Reshaping a minibinder against an E. coli zinc-finger protein

The target was a zinc-finger-containing protein from Escherichia coli, possibly just one domain of it: IADVRPIVICTYCGNKAQLRKGALMPFSSTPTTENKYYWICSPCNAWVGCHKNSGRPLGTPAKENLRILRAQVRKLFDSYQQKTNISRNEANRWLSRKLNCRIHECHIGYFNESMCNRASEILITEINKLAKNTYPPDSF

The starting design was a minibinder of 71 residues: SFARIVRKLRRMMRSGKYTDEQLIDVLMQKFSEAKANGTPEAAAAAKAILKMLQKALTQQLRRSGELPKSY

Predicted structure:
Amino acid sequence: IADVRPIVICTYCGNKAQLRKGALMPFSSTPTTENKYYWICSPCNAWVGCHKNSGRPLGTPAKENLRILRAQVRKLFDSYQQKTNISRNEANRWLSRKLNCRIHECHIGYFNESMCNRASEILITEINKLAKNTYPPDSF
Amino acid sequence: SFARIVRKLRRMMRSGKYTDEQLIDVLMQKFSEAKANGTPEAAAAAKAILKMLQKALTQQLRRSGELPKSY
């Protein structure tokens, strides 16, 4: 864990979130999660993970639906970056332009639901422009 | 019609015949087609397809362990 611990505020209730090891989180632990750290607001059941080897949060604490939406955006974003073979910084700048947001605010861990939906639609569209001509099995 | 497309996509998801990647690829393709069409029927289909795509992405993420299931 990092030597410096930030202050993390729950966006739902305004109270400070607490740093907690994955083994103590309210979810089923796995070998990949039990030794990681999370910032959690227990009353809201809202949480967010941390950067590698750090107590720095990846974003704001999120309830389950928002966590799901952010994970989906991240998966699509990683796919876009891989398919375009651009740097992470270039991909971040591209996404910020498409979303018309400031680069420092254009981190998926800080997205609300509306921003997640906007980002997903943009990423799906752009990935399809790069896509192989894949016909569905049992075609229409 | 886009209503037919949506029904067929739901059958594909229920069938168990397709990998997560196959489902996601076809769902992305059909979402983009519906979005580009611009009619109210196509817009309704796009919304339904997006929900299906989000479900498939969630299943993929949970199977990979990238999305822990909360209590």

The binder's second and third helices lay against a helical face of the target that includes I68, Q72, K75, L76, E121 and I124. Its first two helices also met the target's C-terminal loop around F140, while its tail reached toward target F27 and W47. All structures here were modeled, so every effect on binding is a prediction, not a measurement. Each mutant was built on and compared with the running best, initially the starting design.

E66→G/L67→M was predicted to be strongly deleterious. In the binder's tail, E66 had formed a salt bridge with target K75, and L67 had rested on target I68. The mutant could not be placed reliably. Glycine cannot replace that charge pair, but either substitution could have been responsible.

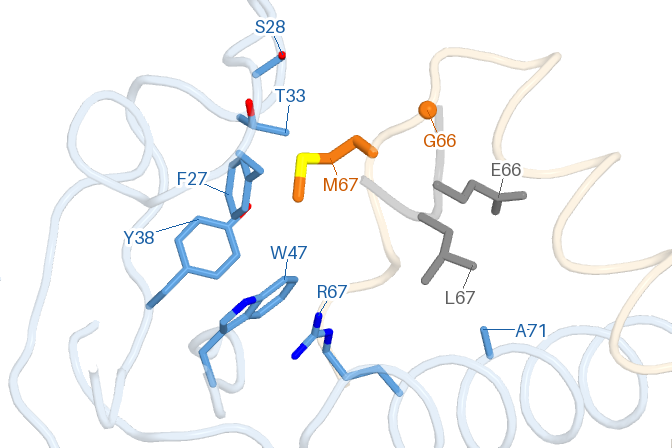
E66→G/L67→M near target F27, W47, R67 and A71, with old side chains in gray, new ones in orange and target residues in blue. Only one of the repeated predictions is pictured each time, with dashes for its possible hydrogen bonds; the text follows the consensus of the predictions, so the two can differ.

K30→F/K69→Q came out ahead in the prediction and became the running best. On helix 2, lysine had touched target F140, whereas phenylalanine met both F140 and P136, plausibly a better match for these nonpolar rings. In the tail, glutamine kept lysine's backbone hydrogen bond to target S28. Neither substitution can be credited alone.

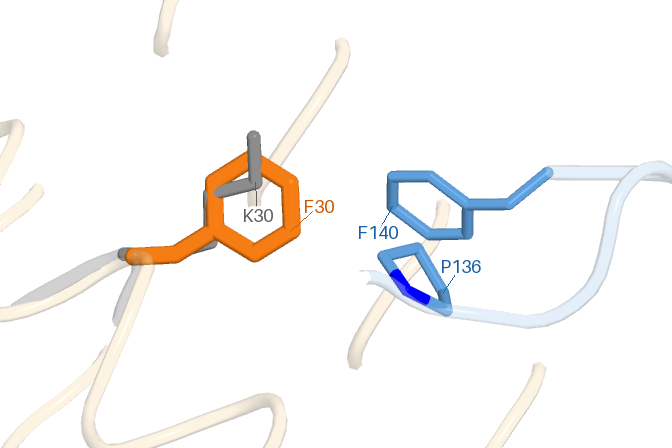
K30→F beside target P136 and F140.

For Q69→E, the predicted effect was strongly negative. The tail's bond to target S28 disappeared, and binder Q54 and L57 lost packing against target Q72 and L76. Since lysine and glutamine had both kept the bond, the negative charge was the likely problem.

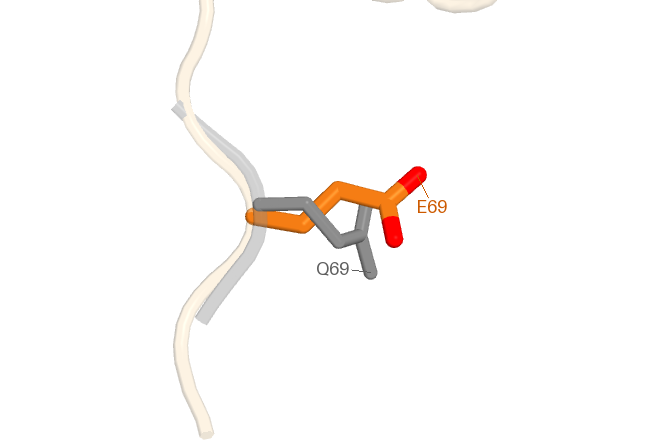
Q69→E, with no target residue near enough to draw.

S70→D was expected to reduce affinity sharply. Serine in the tail had hydrogen-bonded to target R67. Aspartate might seem a natural partner for arginine, but the model found no dependable binding arrangement, leaving no contacts to explain the result.

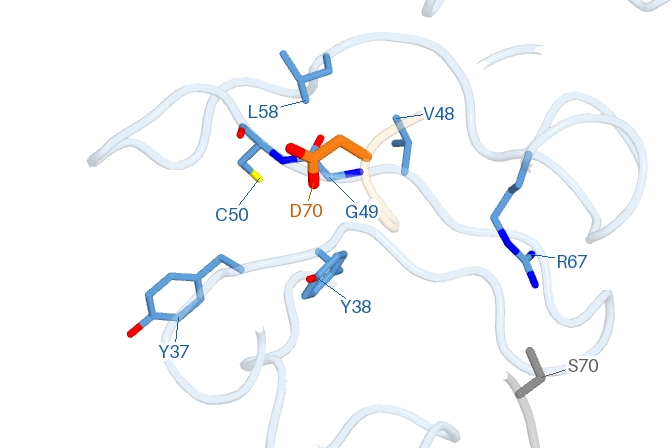
S70→D laid onto the earlier design's pose, near target Y38, G49, L58 and R67.

V26→I was predicted to be neutral and was not kept. This helix 2 position exchanged contact with target P136 for Y135 and F140, apparently an even trade of nonpolar surface.

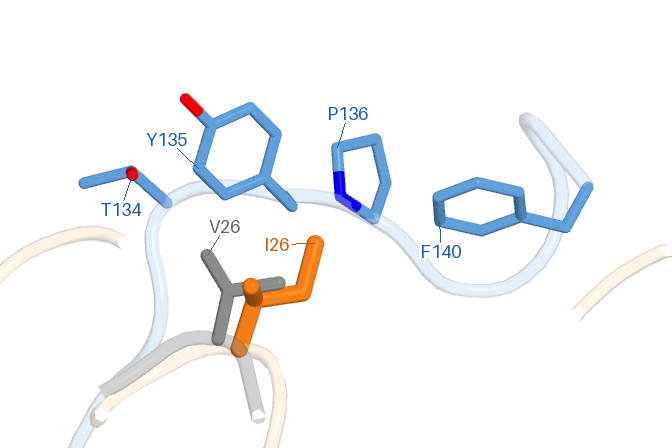
V26→I beside target Y135, P136 and F140.

E66→Y fell far behind in the prediction. Tyrosine removed the charge that had paired with target K75, and no convincing complex emerged. Together with the earlier glycine mutant, this suggested that the tail relied on that salt bridge.

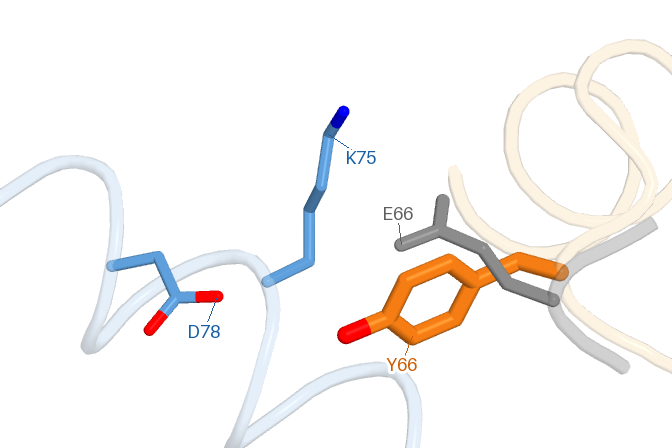
E66→Y near target K75 and D78.

K8→R/L53→P/R62→Y was predicted to be highly deleterious, with no reliable placement on the target. Binder K8 had touched target F140, L53 had leaned on target I124, and R62 had paired with target E64. Proline inside helix 3 was a natural suspect because it interrupts helical hydrogen bonding, though it was not tested alone.

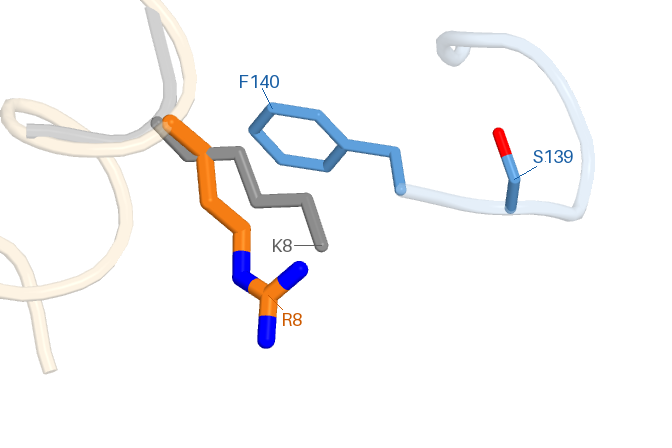
K8→R laid onto the earlier design's pose, beside target S139 and F140.

A3→E/L50→F/S70→D was expected to enhance affinity, and all three substitutions were carried forward. Position 3 on helix 1 made no lasting contact before or after. On helix 3, leucine had only grazed target E121 and I124, while the larger phenylalanine covered both, plus N117 and S120. Binder D70 now formed a salt bridge with target K36, hydrogen-bonded to Y38 and the G49 backbone, and rested against L58. The same aspartate had fared badly alone, so its effect evidently depended on its companions, perhaps because F50 steadied the complex.

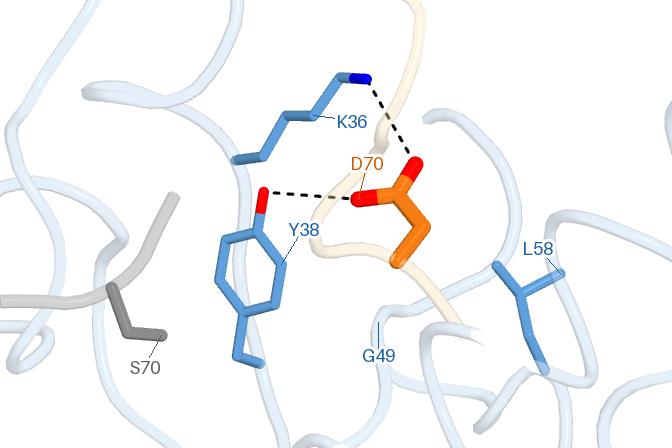
S70→D among target K36, Y38, G49 and L58, with the old binder laid onto the new pose.

The predicted effect of Y18→F/D25→E/Q29→E was strongly negative. Phenylalanine lacked the hydroxyl with which binder loop residue Y18 could bond to target D138. On helix 2, position 29 lost its hydrogen bond to the target T134 backbone, while position 25 remained without steady contact. The binder shifted, and its K8, L9 and M12 all left target F140, suggesting that the polar bonds had helped hold that loop.

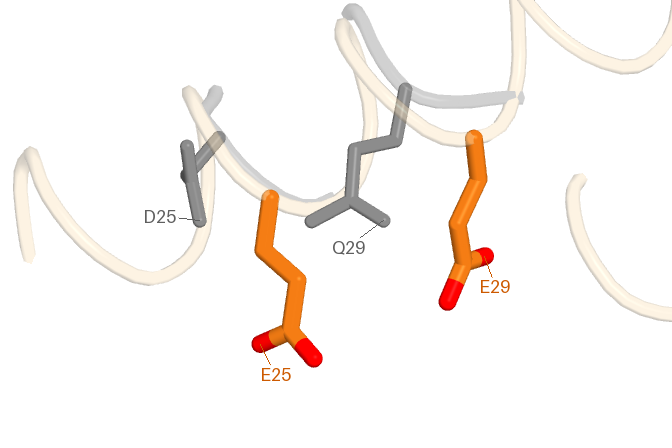
D25→E/Q29→E with the old binder laid onto the new pose and no target residue near enough to draw.

F30→W came out behind in the prediction. Tryptophan still met target F140 but touched P137 instead of P136. Even with hydrogen bonds to target N128 gained elsewhere, the bulkier ring seemed to fit less well.

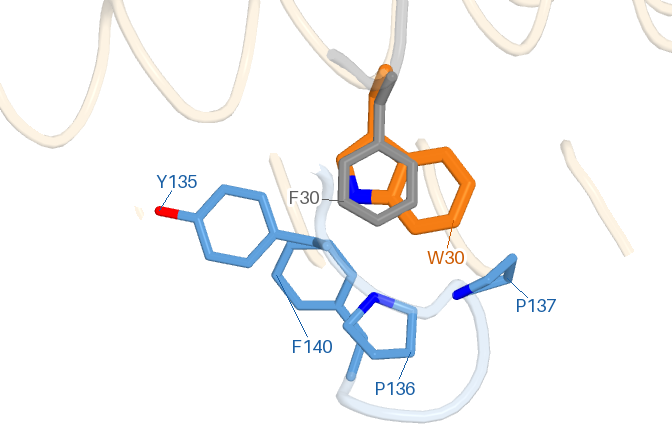
F30→W beside target P136, P137 and F140.

P68→N was predicted to be beneficial and entered the running best. Proline had only brushed target A71, and asparagine had no steady partner, so contacts did not explain the gain. A freer tail backbone is one possibility.

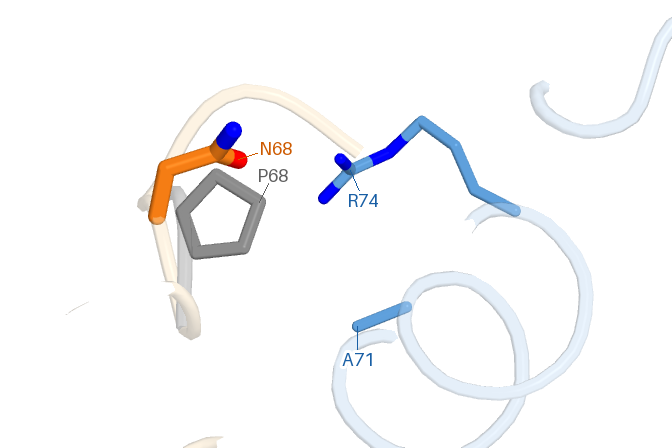
P68→N near target A71 and R74.

L57→T was expected to reduce affinity substantially. From helix 3, leucine had packed against target Q72 and L76. The smaller, more polar threonine reached only Q72, and neighboring binder residues Q54 and T58 lost their hydrogen bonds to that glutamine.

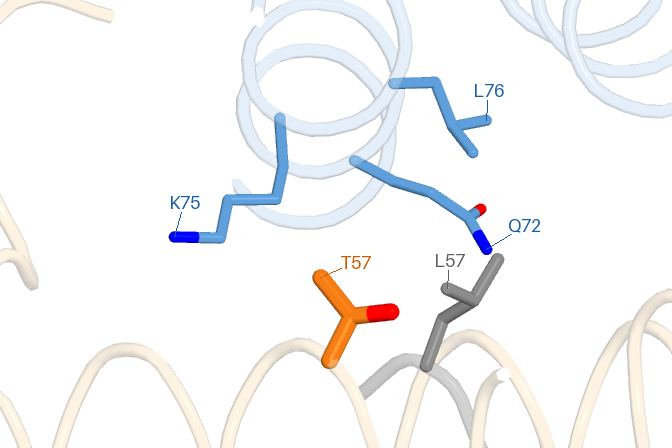
L57→T facing target Q72, K75 and L76.

L57→I came out about level in the prediction, so leucine stayed. Isoleucine retained target Q72 and L76 and added K75, although some contacts elsewhere lapsed, including the salt bridge from binder R62 to target E64. Because isoleucine branches like threonine, size and hydrophobicity probably mattered more here than branching.

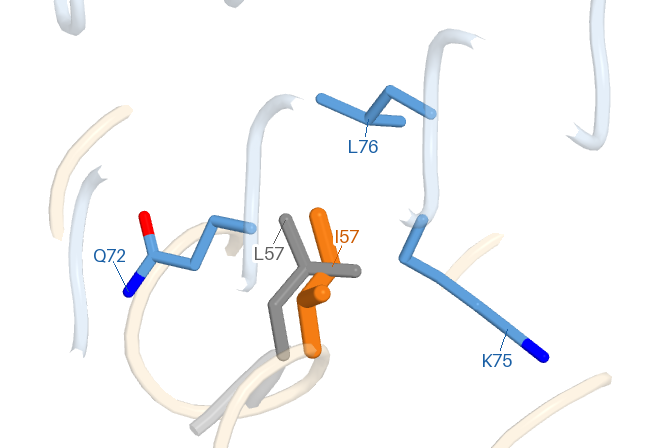
L57→I facing target Q72, K75 and L76.

I49→L/F50→L landed far behind in the prediction. Position 49 on helix 3 had no steady target contact with either residue. Leucine at 50 kept target E121 but gave up N117, S120 and I124, making the lost ring the likelier cause.

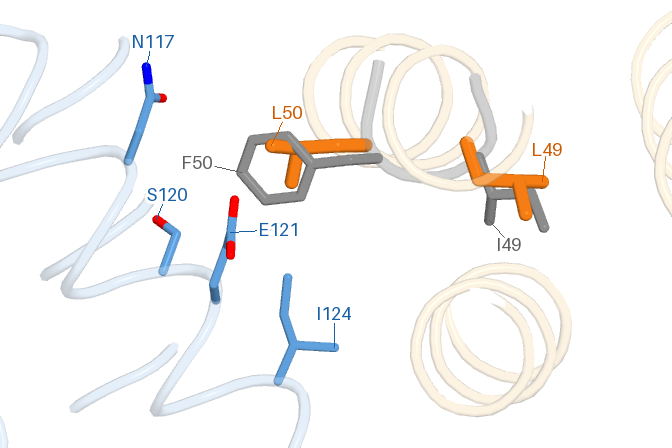
I49→L/F50→L near target N117, S120, E121 and I124.

For T58→A/Q69→G, the predicted effect was markedly negative. On helix 3, threonine had packed against target I68 and hydrogen-bonded to Q72, both of which alanine scarcely reached. Binder Q69 had by now settled against target F27 and Y38, with a backbone bond to W47, whereas glycine only skimmed Y38. Either loss could have mattered.

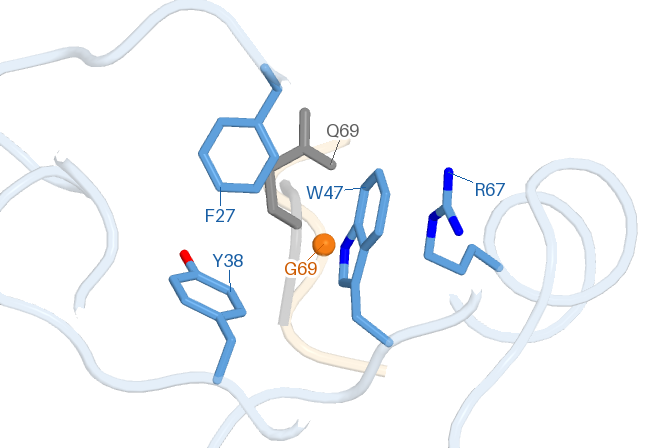
Q69→G near target F27, Y38, W47 and R67.

M12→I/M28→F/R62→E was predicted to be strongly deleterious. On helix 1, isoleucine largely lost methionine's contact with target F140, and binder L9 lost it too. Phenylalanine at 28 on helix 2 kept target I124 and I127 and added L76. The charge reversal at 62 on helix 3 broke the salt bridge to target E64. The losses apparently outweighed the added packing, but their shares were unresolved.

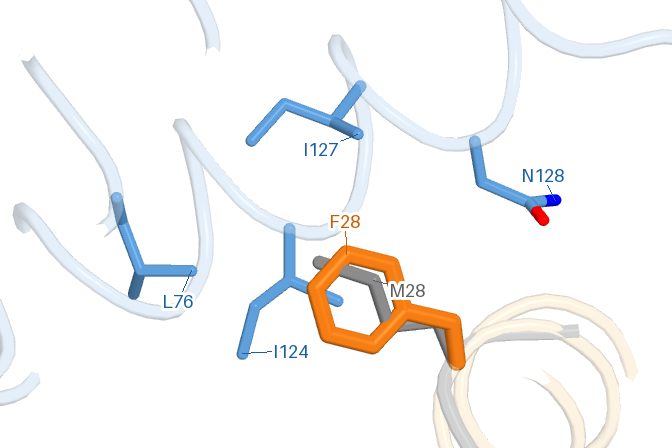
M28→F among target L76, I124, I127 and N128.

K8→R alone was expected to leave affinity essentially unchanged and was not adopted. Both long, basic side chains reached from helix 1 to target F140 and hydrogen-bonded to the S139 backbone. This pointed to L53→P or R62→Y as the trouble in the earlier triple mutant.

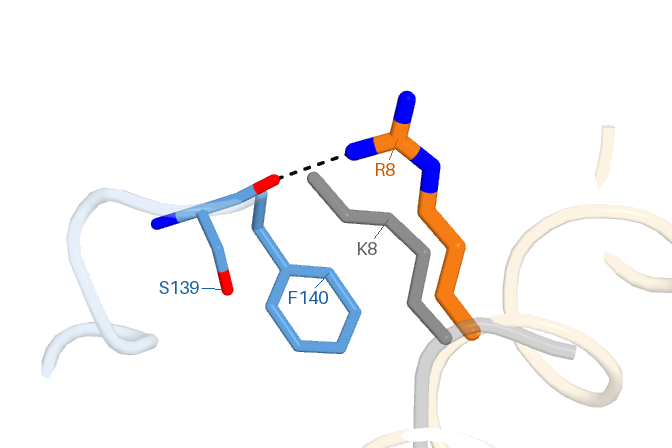
K8→R beside target S139 and F140.

F31→Y/N68→H was predicted to be neutral, leaving the running best in place. On helix 2, tyrosine kept the packing against target E121 and I124 and added a hydrogen bond to E121. However, binder K35 lost its salt bridge to that glutamate, perhaps canceling the gain. Histidine in the tail, like asparagine, found no steady partner.

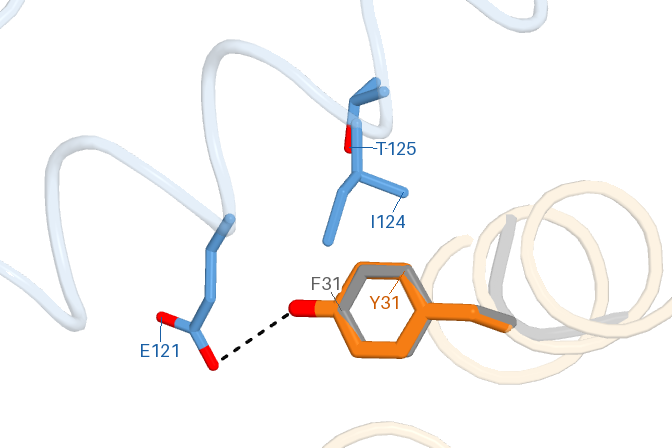
F31→Y beside target E121, I124 and T125.

F50→T was expected to reduce affinity greatly. Threonine held none of the ring's contacts with target N117, S120, E121 and I124, and binder Q54 and L57 lost packing against target Q72 and L76. This single substitution showed how much the modeled interface depended on F50.

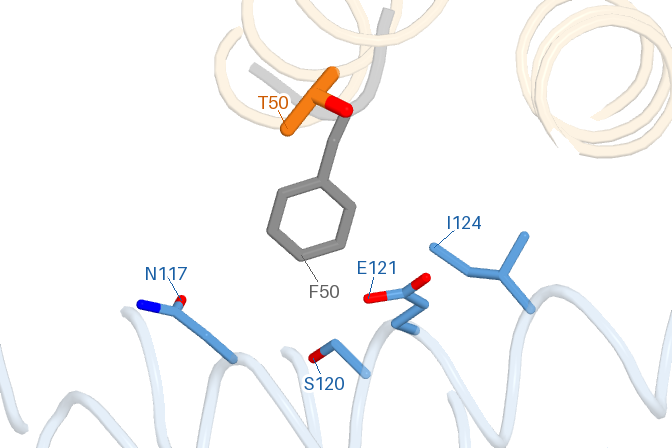
F50→T facing target N117, S120, E121 and I124.

The overall best design carried A3→E/K30→F/L50→F/P68→N/K69→Q/S70→D. It came out far ahead of the start in the prediction, with a confidently modeled interface: SFERIVRKLRRMMRSGKYTDEQLIDVLMQFFSEAKANGTPEAAAAAKAIFKMLQKALTQQLRRSGELNQDY

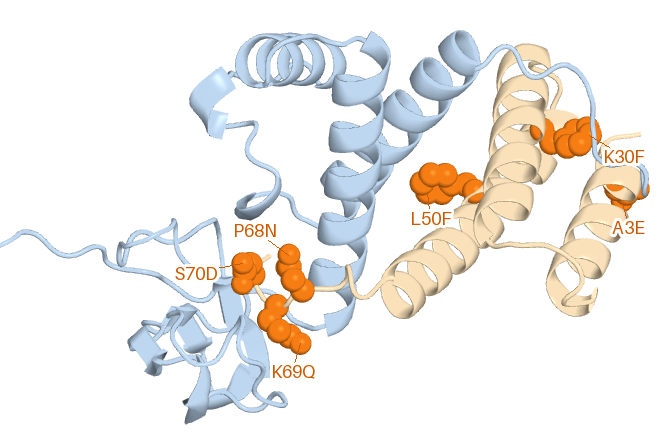
The whole final complex, with the target in pale blue, the binder in pale orange and side chains that differ from the start as orange spheres.

Against this target, the predictions favor a well-filled helical interface: phenylalanine at binder position 50 over target N117, S120, E121 and I124, and leucine or isoleucine at 57 against target Q72 and L76. Binder M28, F31 and L53 also pack around target I124, while Q54 and T58 hydrogen-bond to target Q72. Target F140 is best met by phenylalanine rather than tryptophan at 30, alongside binder L9, M12 and either lysine or arginine at 8.

In the tail, the predictions favor glutamate at 66 opposite target K75, asparagine over proline at 68, and glutamine at 69. Aspartate at 70 suited target K36 and Y38, but only once E3 and F50 were present. They disfavor threonine at 50 or 57, glutamate at 69 and removal of the charge at 66. Less certainly, since these came in combinations, they argue against proline within helix 3, charge reversal at 62, and losing the hydrogen bonds that binder Y18 and Q29 could make to the target's C-terminal loop.